The target is bacterial uL23, a protein of the large ribosomal subunit. Its binding site here is a largely hydrophobic patch where helix, strands and loops meet, approached by a nanobody. Structures and outcomes alike come from computation, and nothing has been measured in an assay.

Target sequence: MKLAVILKRAILTERSVRATPAGVYTFEVDPAATKGEIGAAVERLFKVKVVRVRTAMLEGKTKRVGRLKREITGSRRKKASVRLAPGQTIALFQTEGEGKV

Starting nanobody: EVQLAESGGGLVEPGGSLRLSCAASGRTISNLVMGWGRQAPGKQRELVATINAGGNTDYVDSVKGRFTISRDNAKNTVYLQMNSLKPEDTAVYYCNASGIDARGNIIDSWGQGTQVTVSS

Predicted structure:
């Protein structure tokens, strides 16, 4: 089981980013991933201690396909909120591709 | 994306010291967790030292007190000072950068590695 398979991306909305100073980080994860696998993946990838994982299933994206404009729903998505031990953080990148060398 | 270039490896006698350097390019490292991993022949790569954006360090027990990781954000460079080297420290040493970019993409980048050989 590969860590990149478990953690698909970070979810960076206003709400999720506002929670990061309190040690809470939100990810889109493999829908089949368990709370334990998600926690272990975060701990290994970011070198932190995870004290709590909460998950929620999200409805897949709906799109229209074909000339008949039929709607289909994509695969269900799963998000996870991960809380780190006190004093630990996952640094958010301020500016992509910019900065000093 | 971040590119990592390791240097400073070589052959050293037991008890000796080496300082590894990791020059990063393509992105600043100031907000990333930086680390050093090593892979001995026939073994899995293991992370031995990390330093977070705030400067907090962590080490595996086998290297505590002997290895020191540091970062110089102005030079976009990470170092590993290795003292009291033992034959079991022989491995290819890789620099690692991990974090999240502004778009939410997972960063987990490794360099090409530098050989460290500790032999009497």
């Amino acid at each position: 089981m590969k860590l990149a398979v478990i953690l698909k991306r970070a979810i960076l909305t206003e709400r999720s980013v506002r929670a990061t100073p309190a040690g809470v980080y939100t990810f889109e994860v493999d829908p089949a991933a368990t709370k334990g696998e998600i926690g272990a993946a975060v701990e290994r990838l970011f070198k932190v201690k995870v004290v709590r994982v909460r998950t929620a299933m999200l409805e897949g994206k709906t799109k229209r396909v074909g000339r008949l404009k039929r709607e289909i729903t994509g695969s269900r998505r799963k998000k996870a909120s991960v809380r780190l031990a006190p004093g630990q953080t996952i640094a958010l990148f301020q500016t992509e591709g910019e900065g000093k060398v | 994306e971040v590119q990592l270039a390791e240097s400073g490896g070589g052959l050293v006698e037991p008890g000796g010291s080496l300082r590894l350097s990791c020059a990063a390019s393509g992105r600043t490292i100031s907000n990333l967790v930086m680390g050093w991993g090593r892979q001995a022949p026939g073994k899995q790569r293991e992370l031995v030292a990390t330093i977070n954006a705030g400067g907090n360090t962590d080490y595996v027990d086998s290297v505590k007190g002997r290895f020191t990781i540091s970062r110089d954000n102005a030079k976009n460079t990470v170092y590993l000072q290795m003292n009291s080297l033992k034959p079991e420290d022989t491995a290819v040493y890789y620099c690692n950068a991990s974090g999240i970019d502004a778009r939410g993409n997972i960063i987990d980048s490794w360099g090409q590695g530098t050989q460290v050989t500790v032999s009497s």

Numbering is sequential along each chain, not by an antibody scheme. Every change is to the binder, and each round starts from, and is compared with, the best design so far.

## Round 1: position 100

In CDR3, Ile100 rests against target Ala10, Phe27, Phe46, Ile90 and Leu92, and shares a backbone hydrogen bond with target Phe93. What is the likely effect of changing isoleucine 100 to phenylalanine?

Prediction: Likely a large loss in binding. No reliable pose emerges, perhaps because the rigid ring cannot fit where isoleucine does.

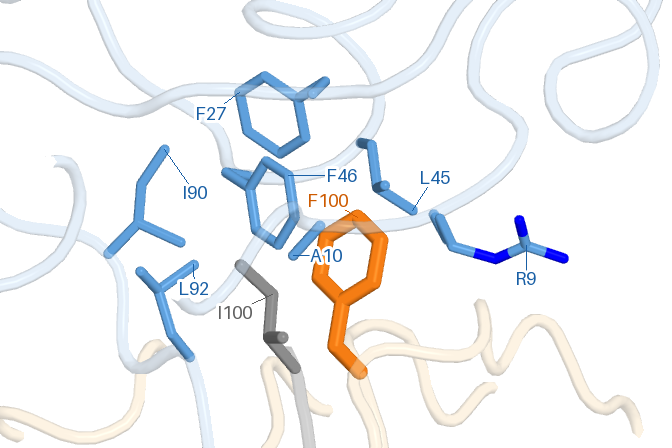
Isoleucine 100 to phenylalanine near target Phe27, Phe46 and Leu92, with the old side chain gray, the new one orange and target residues blue. These views use one predicted model apiece and draw its polar contacts as dashes; some don't hold up in repeat predictions, and the text doesn't count them.

## Round 2: position 31

Asn31 in CDR1 grazes target Ala91 through Gln94. Does asparagine 31 to alanine strengthen predicted binding?

Prediction: No, it roughly matches the starting design. Alanine settles against target Phe93, and the lost amide apparently contributed little.

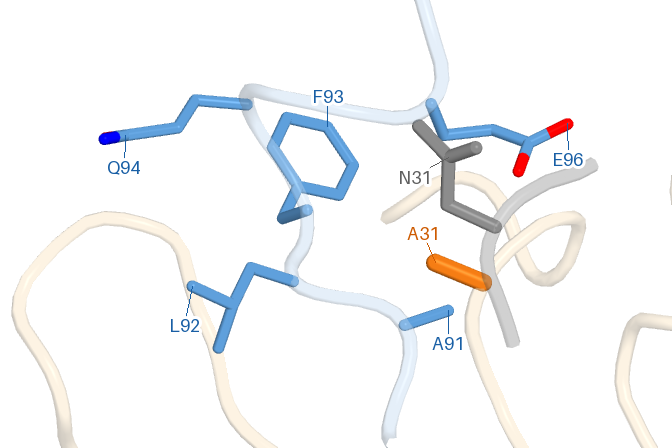
Asparagine 31 to alanine near target Phe93 and Gln94.

## Round 3: position 53

Ala53 in CDR2 just reaches target Ala91. With alanine 53 to methionine, is modelled binding increased, decreased or unchanged?

Prediction: Essentially unchanged. Methionine lies against target Ala91, and binder Asn31 and Leu32 meet target Phe93, but the extra contact brings no clear benefit.

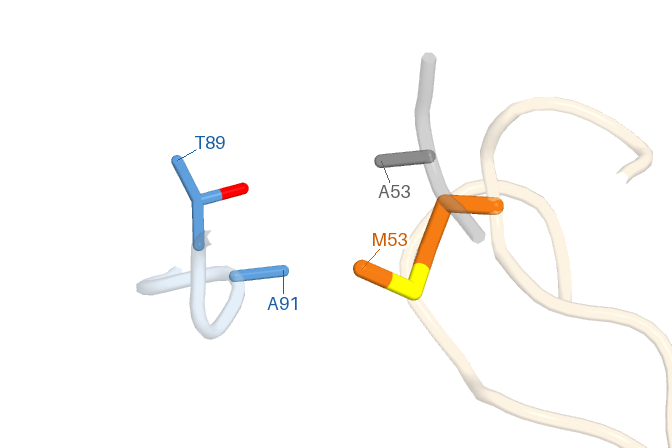
Alanine 53 to methionine near target Thr89 and Ala91.

## Round 4: positions 103 and 104

In CDR3, Arg103 brushes target Leu12, and Gly104 makes a backbone hydrogen bond with target Ala10. Does predicted binding survive arginine 103 to lysine together with glycine 104 to aspartate?

Prediction: No, it weakens sharply, leaving no dependable pose. Lysine keeps the positive charge, so losing the flexible glycine is the likelier cause, though this pair cannot settle that.

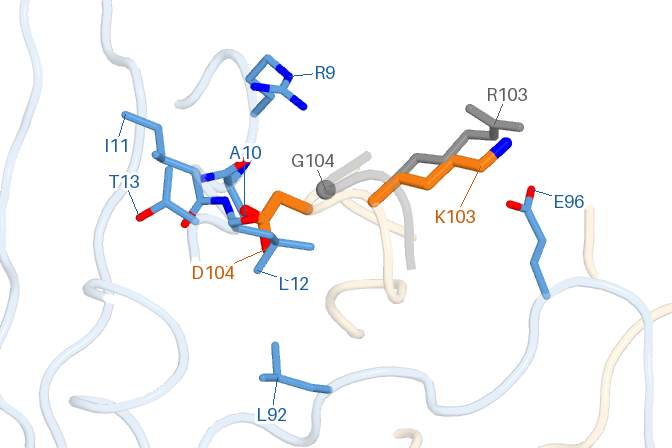
Arginine 103 to lysine and glycine 104 to aspartate, overlaid on the earlier pose near target Ala10 and Leu12.

## Round 5: position 98

Ser98 in CDR3 hydrogen-bonds to the backbone of target Leu45. Is serine 98 to leucine expected to enhance or reduce affinity?

Prediction: Expected to reduce it. The pose becomes uncertain, possibly because leucine crowds the target helix.

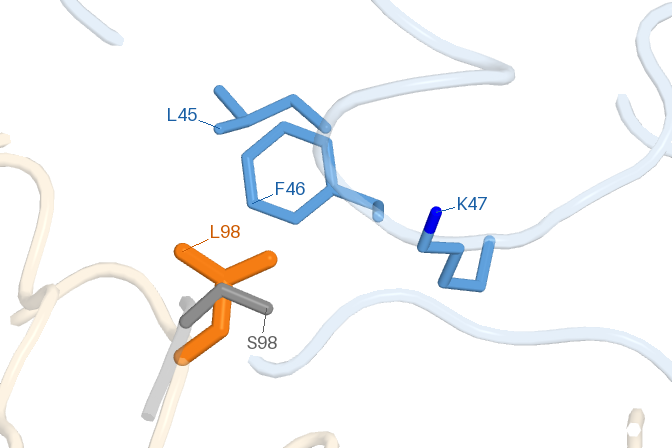
Serine 98 to leucine near target Leu45, Phe46 and Lys47.

## Round 6: positions 28 and 101

Thr28 in CDR1 skims target Glu98 and Gly99, while Asp101 in CDR3 skims target Leu12 and Phe93. Which way do threonine 28 to histidine and aspartate 101 to isoleucine shift predicted affinity?

Prediction: Upward; affinity likely rises. His28 rests on target Gly99, and Ile101 lightly touches target Leu92 and Phe93. Added packing or the removal of a charge beside hydrophobic residues could explain the gain. Both changes carry forward as the best design so far.

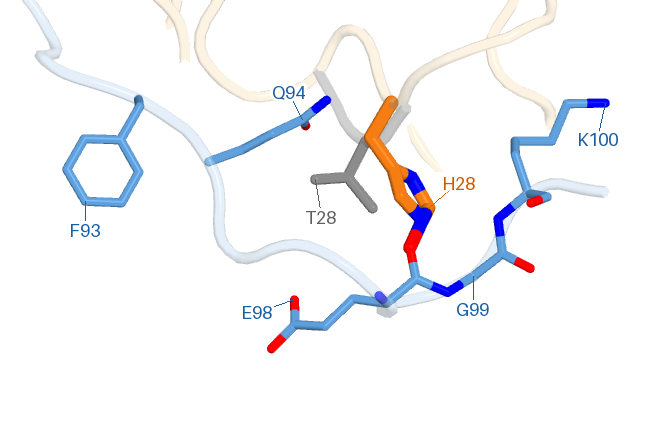
Threonine 28 to histidine near target Glu98, Gly99 and Lys100.

## Round 7: position 100

Ile100 still sits among target Ala10, Phe27, Phe46, Ile90 and Leu92. What is the likely effect of isoleucine 100 to phenylalanine in this new background?

Prediction: Likely a large loss in binding, again without a reliable pose. The neighboring Ile101 does not appear to make room for the ring.

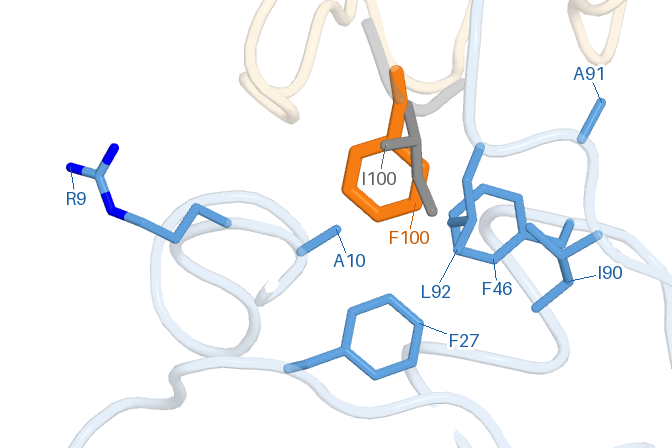
Isoleucine 100 to phenylalanine near target Phe27, Phe46 and Ile90.

## Round 8: position 98

Ser98 touches target Leu45 and hydrogen-bonds to its backbone. Does serine 98 to tyrosine strengthen predicted binding?

Prediction: No, it weakens greatly, and no convincing pose forms. Tyrosine keeps a hydroxyl but is much bulkier, which suggests that space is limited here.

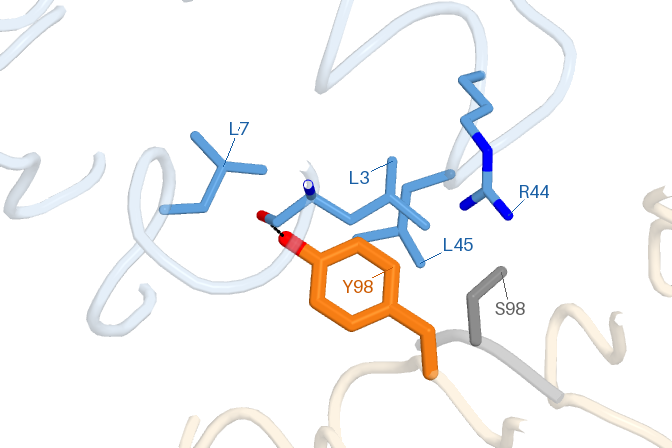
Serine 98 to tyrosine near target Leu7, Arg44 and Leu45.

## Round 9: positions 29 and 106

Ile29 in CDR1 has no consistent target contact, while Ile106 in CDR3 lies against target Leu7, Arg9 and Phe27. With isoleucine 29 to leucine and isoleucine 106 to valine, is modelled binding increased, decreased or unchanged?

Prediction: Decreased. Leu29 also stays off the target. Val106 keeps target Arg9 and gains Leu45, but loses Leu7 and Phe27. Poorer hydrophobic cover or an altered CDR1 shape could be responsible.

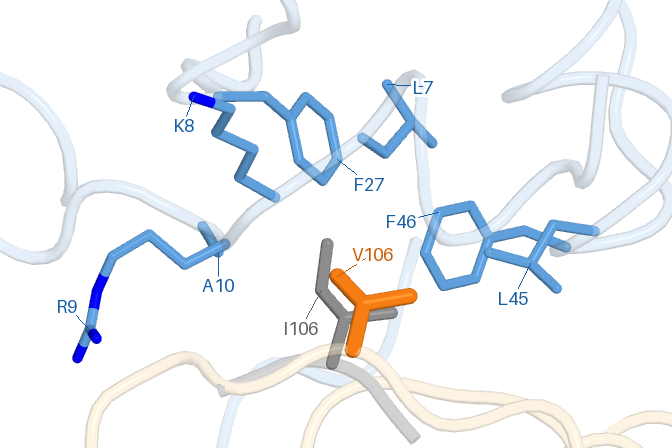
Isoleucine 106 to valine near target Leu7, Arg9, Phe27 and Leu45.

## Round 10: positions 27 and 99

Arg27 in CDR1 grazes target Gln94, and Gly99 in CDR3 grazes target Phe46. Does predicted binding survive arginine 27 to tyrosine with glycine 99 to leucine?

Prediction: No, it falls steeply, with no trustworthy pose. Leucine may crowd or stiffen CDR3, but the effects of the two changes cannot be separated.

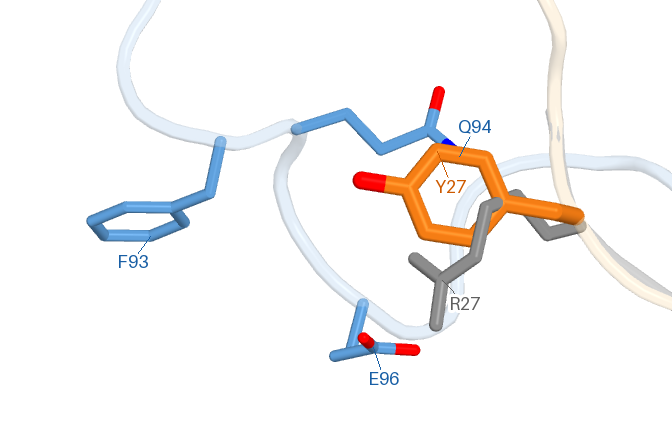
Arginine 27 to tyrosine, overlaid on the earlier pose near target Phe93, Gln94 and Glu96.

## Round 11: position 104

Gly104 retains its backbone hydrogen bond with target Ala10. Is glycine 104 to aspartate alone expected to enhance or reduce affinity?

Prediction: Expected to reduce it greatly. The pose is unresolved, so this change could account for round 4 by itself. The loop may need glycine's small size or backbone freedom to reach target Ala10.

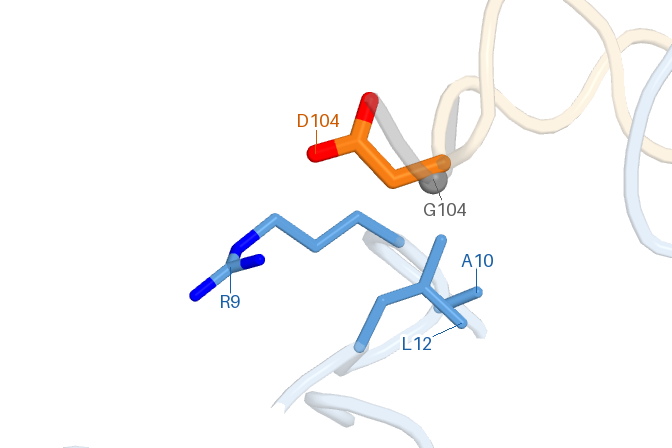
Glycine 104 to aspartate near target Arg9, Ala10 and Leu12.

## Round 12: position 105

Asn105 in CDR3 brushes target Arg9. Which way does asparagine 105 to alanine shift predicted affinity?

Prediction: Neither direction; affinity is likely about the same. Alanine makes no lasting target contact, suggesting that the original touch matters little.

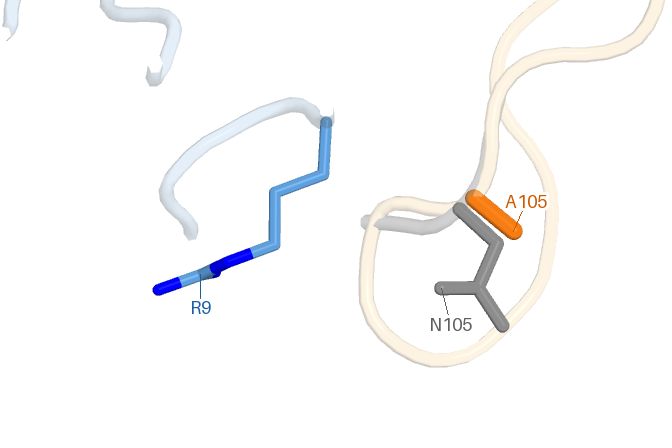
Asparagine 105 to alanine near target Arg9.

## Round 13: position 98

Ser98 holds its contact and hydrogen bond with target Leu45. What is the likely effect of serine 98 to glycine?

Prediction: Likely no real change. Glycine loses the bond and only skims target Leu45. Taken with leucine and tyrosine, this suggests that smallness matters more here than the hydroxyl.

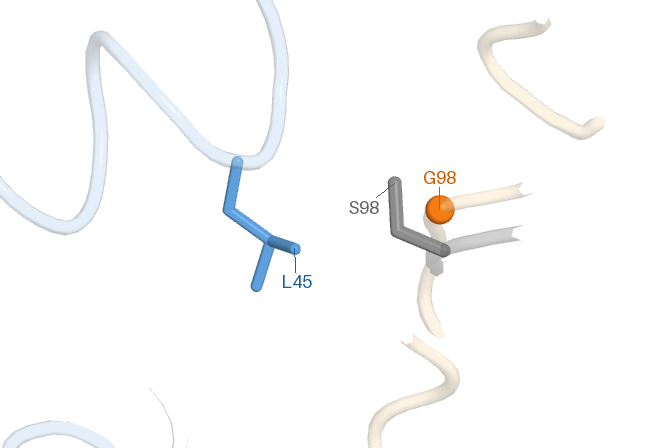
Serine 98 to glycine near target Leu45.

## Round 14: position 29

Ile29 makes no regular contact with the target. Does isoleucine 29 to alanine strengthen predicted binding?

Prediction: No, it weakens greatly. Alanine also stays off the target, but the pose shifts: binder His28 leaves target Gly99, and binder Val33 leaves target Phe46. Isoleucine may brace CDR1 from within.

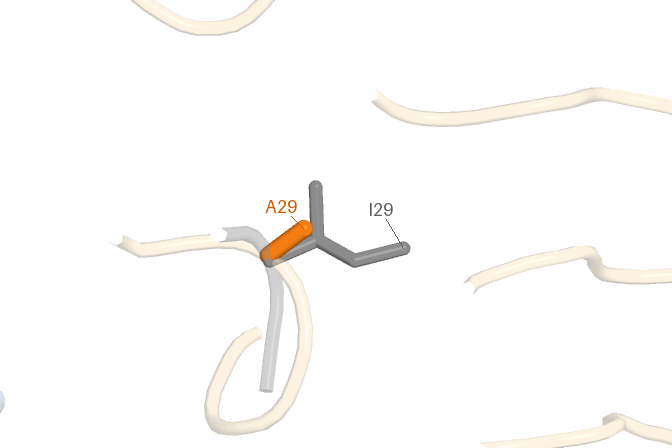
Isoleucine 29 to alanine, with no target residue near enough to draw.

## Round 15: positions 30 and 33

In CDR1, Ser30 has no stable target contact, and Val33 rests on target Phe46 and Lys47. With serine 30 to tyrosine and valine 33 to glutamate, is modelled binding increased, decreased or unchanged?

Prediction: Decreased. Tyr30 grazes target Glu98, and Glu33 keeps valine's partners. New hydrogen bonds join binder Asn96 and Ser98 to target Lys47, and binder Ile100 to target Phe93, so the contacts do not explain the loss. Placing a charge against target Phe46 is one possible cost.

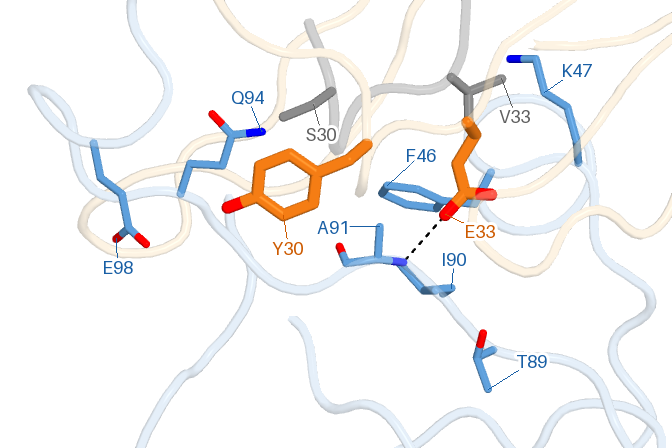
Serine 30 to tyrosine and valine 33 to glutamate near target Phe46, Lys47 and Glu98.

## Round 16: positions 29 and 104

Ile29 sits off the target, while Gly104 hydrogen-bonds to the backbone of target Ala10. Does predicted binding survive isoleucine 29 to valine with glycine 104 to tryptophan?

Prediction: No, it drops sharply, and no credible pose remains. This fits a need for glycine at 104, although shortening residue 29 may contribute.

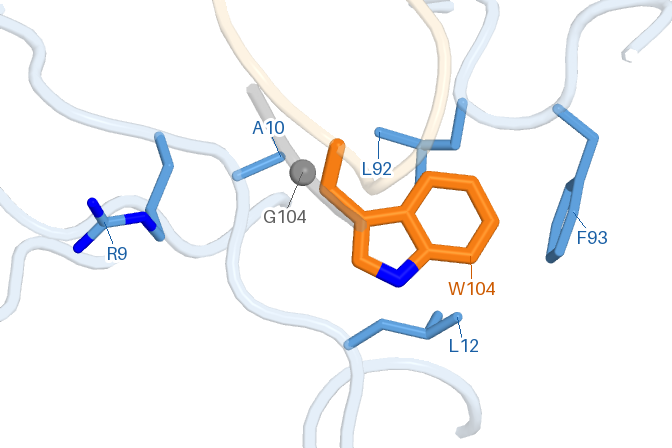
Glycine 104 to tryptophan near target Ala10, Leu12 and Leu92.

## Round 17: position 100

Ile100 occupies the pocket formed by target Ala10, Phe27, Phe46, Ile90 and Leu92. Is isoleucine 100 to glycine expected to enhance or reduce affinity?

Prediction: Expected to enhance it greatly, and the change is kept. Gly100 only brushes target Phe46, Ile90 and Ala91, but the pose shifts and binder Ile101 takes over the pocket, making backbone hydrogen bonds with target Ala91 and Phe93. Binder Arg27 and Leu32 now rest on target Phe93, and Arg27 bonds to the backbone of target Glu98.

Binder Ser98 loses its bond to target Leu45, and binder His28 and Val33 lose their packing with target Gly99 and Phe46, respectively. Glycine probably lets CDR3 slide into a better register, which phenylalanine's bulk would not encourage.

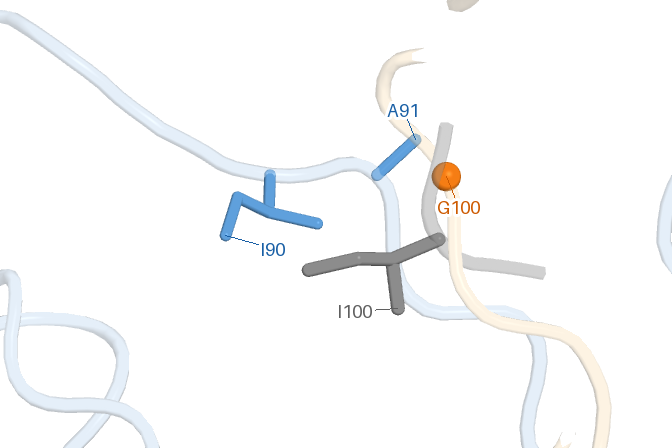
Isoleucine 100 to glycine near target Ile90 and Ala91, with the earlier binder overlaid on the new pose.

## The design and its target

The best design overall carries threonine 28 to histidine, aspartate 101 to isoleucine and isoleucine 100 to glycine. Its predicted binding is far better than the starting design's, with moderate confidence in the modelled interface.

Final nanobody: EVQLAESGGGLVEPGGSLRLSCAASGRHISNLVMGWGRQAPGKQRELVATINAGGNTDYVDSVKGRFTISRDNAKNTVYLQMNSLKPEDTAVYYCNASGGIARGNIIDSWGQGTQVTVSS

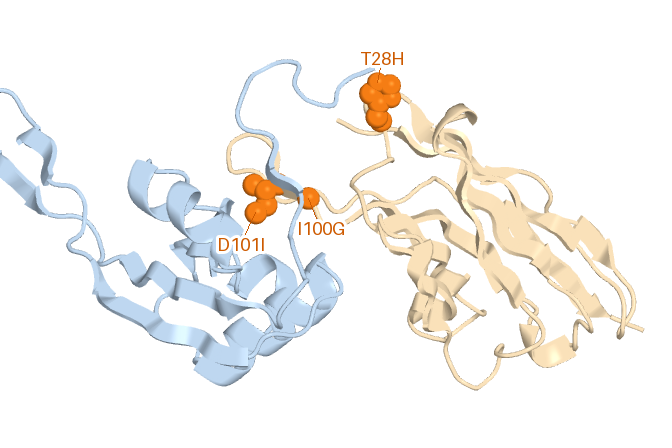
The final complex, with the target pale blue, the binder pale orange and side chains that differ from the start as orange spheres.

The predictions favor an isoleucine in the target's hydrophobic pocket, best supplied from binder position 101 with glycine at 100, and flanked by binder Ile106 against target Leu7, Phe27 and Phe46. Backbone hydrogen bonds secure CDR3, running from binder Gly99 and Ile101 to target Ala91, from Ile101 and Arg103 to target Phe93, and from Gly104 to target Ala10.

Around this core, target Phe93 is covered by binder Arg27, Leu32, Ala102 and Ile107. Binder Arg103 forms a salt bridge with target Glu96, binder His28 bonds to the backbone of target Gly99, and binder Val33 and Leu47 rest on target Lys47.

The predictions also favor keeping a small residue at binder position 98, glycine at 104 and isoleucine at 29, although these were tested only before glycine 100 shifted the pose. They argue against phenylalanine at 100, bulk at 98, and trimming a residue merely because it does not touch the target.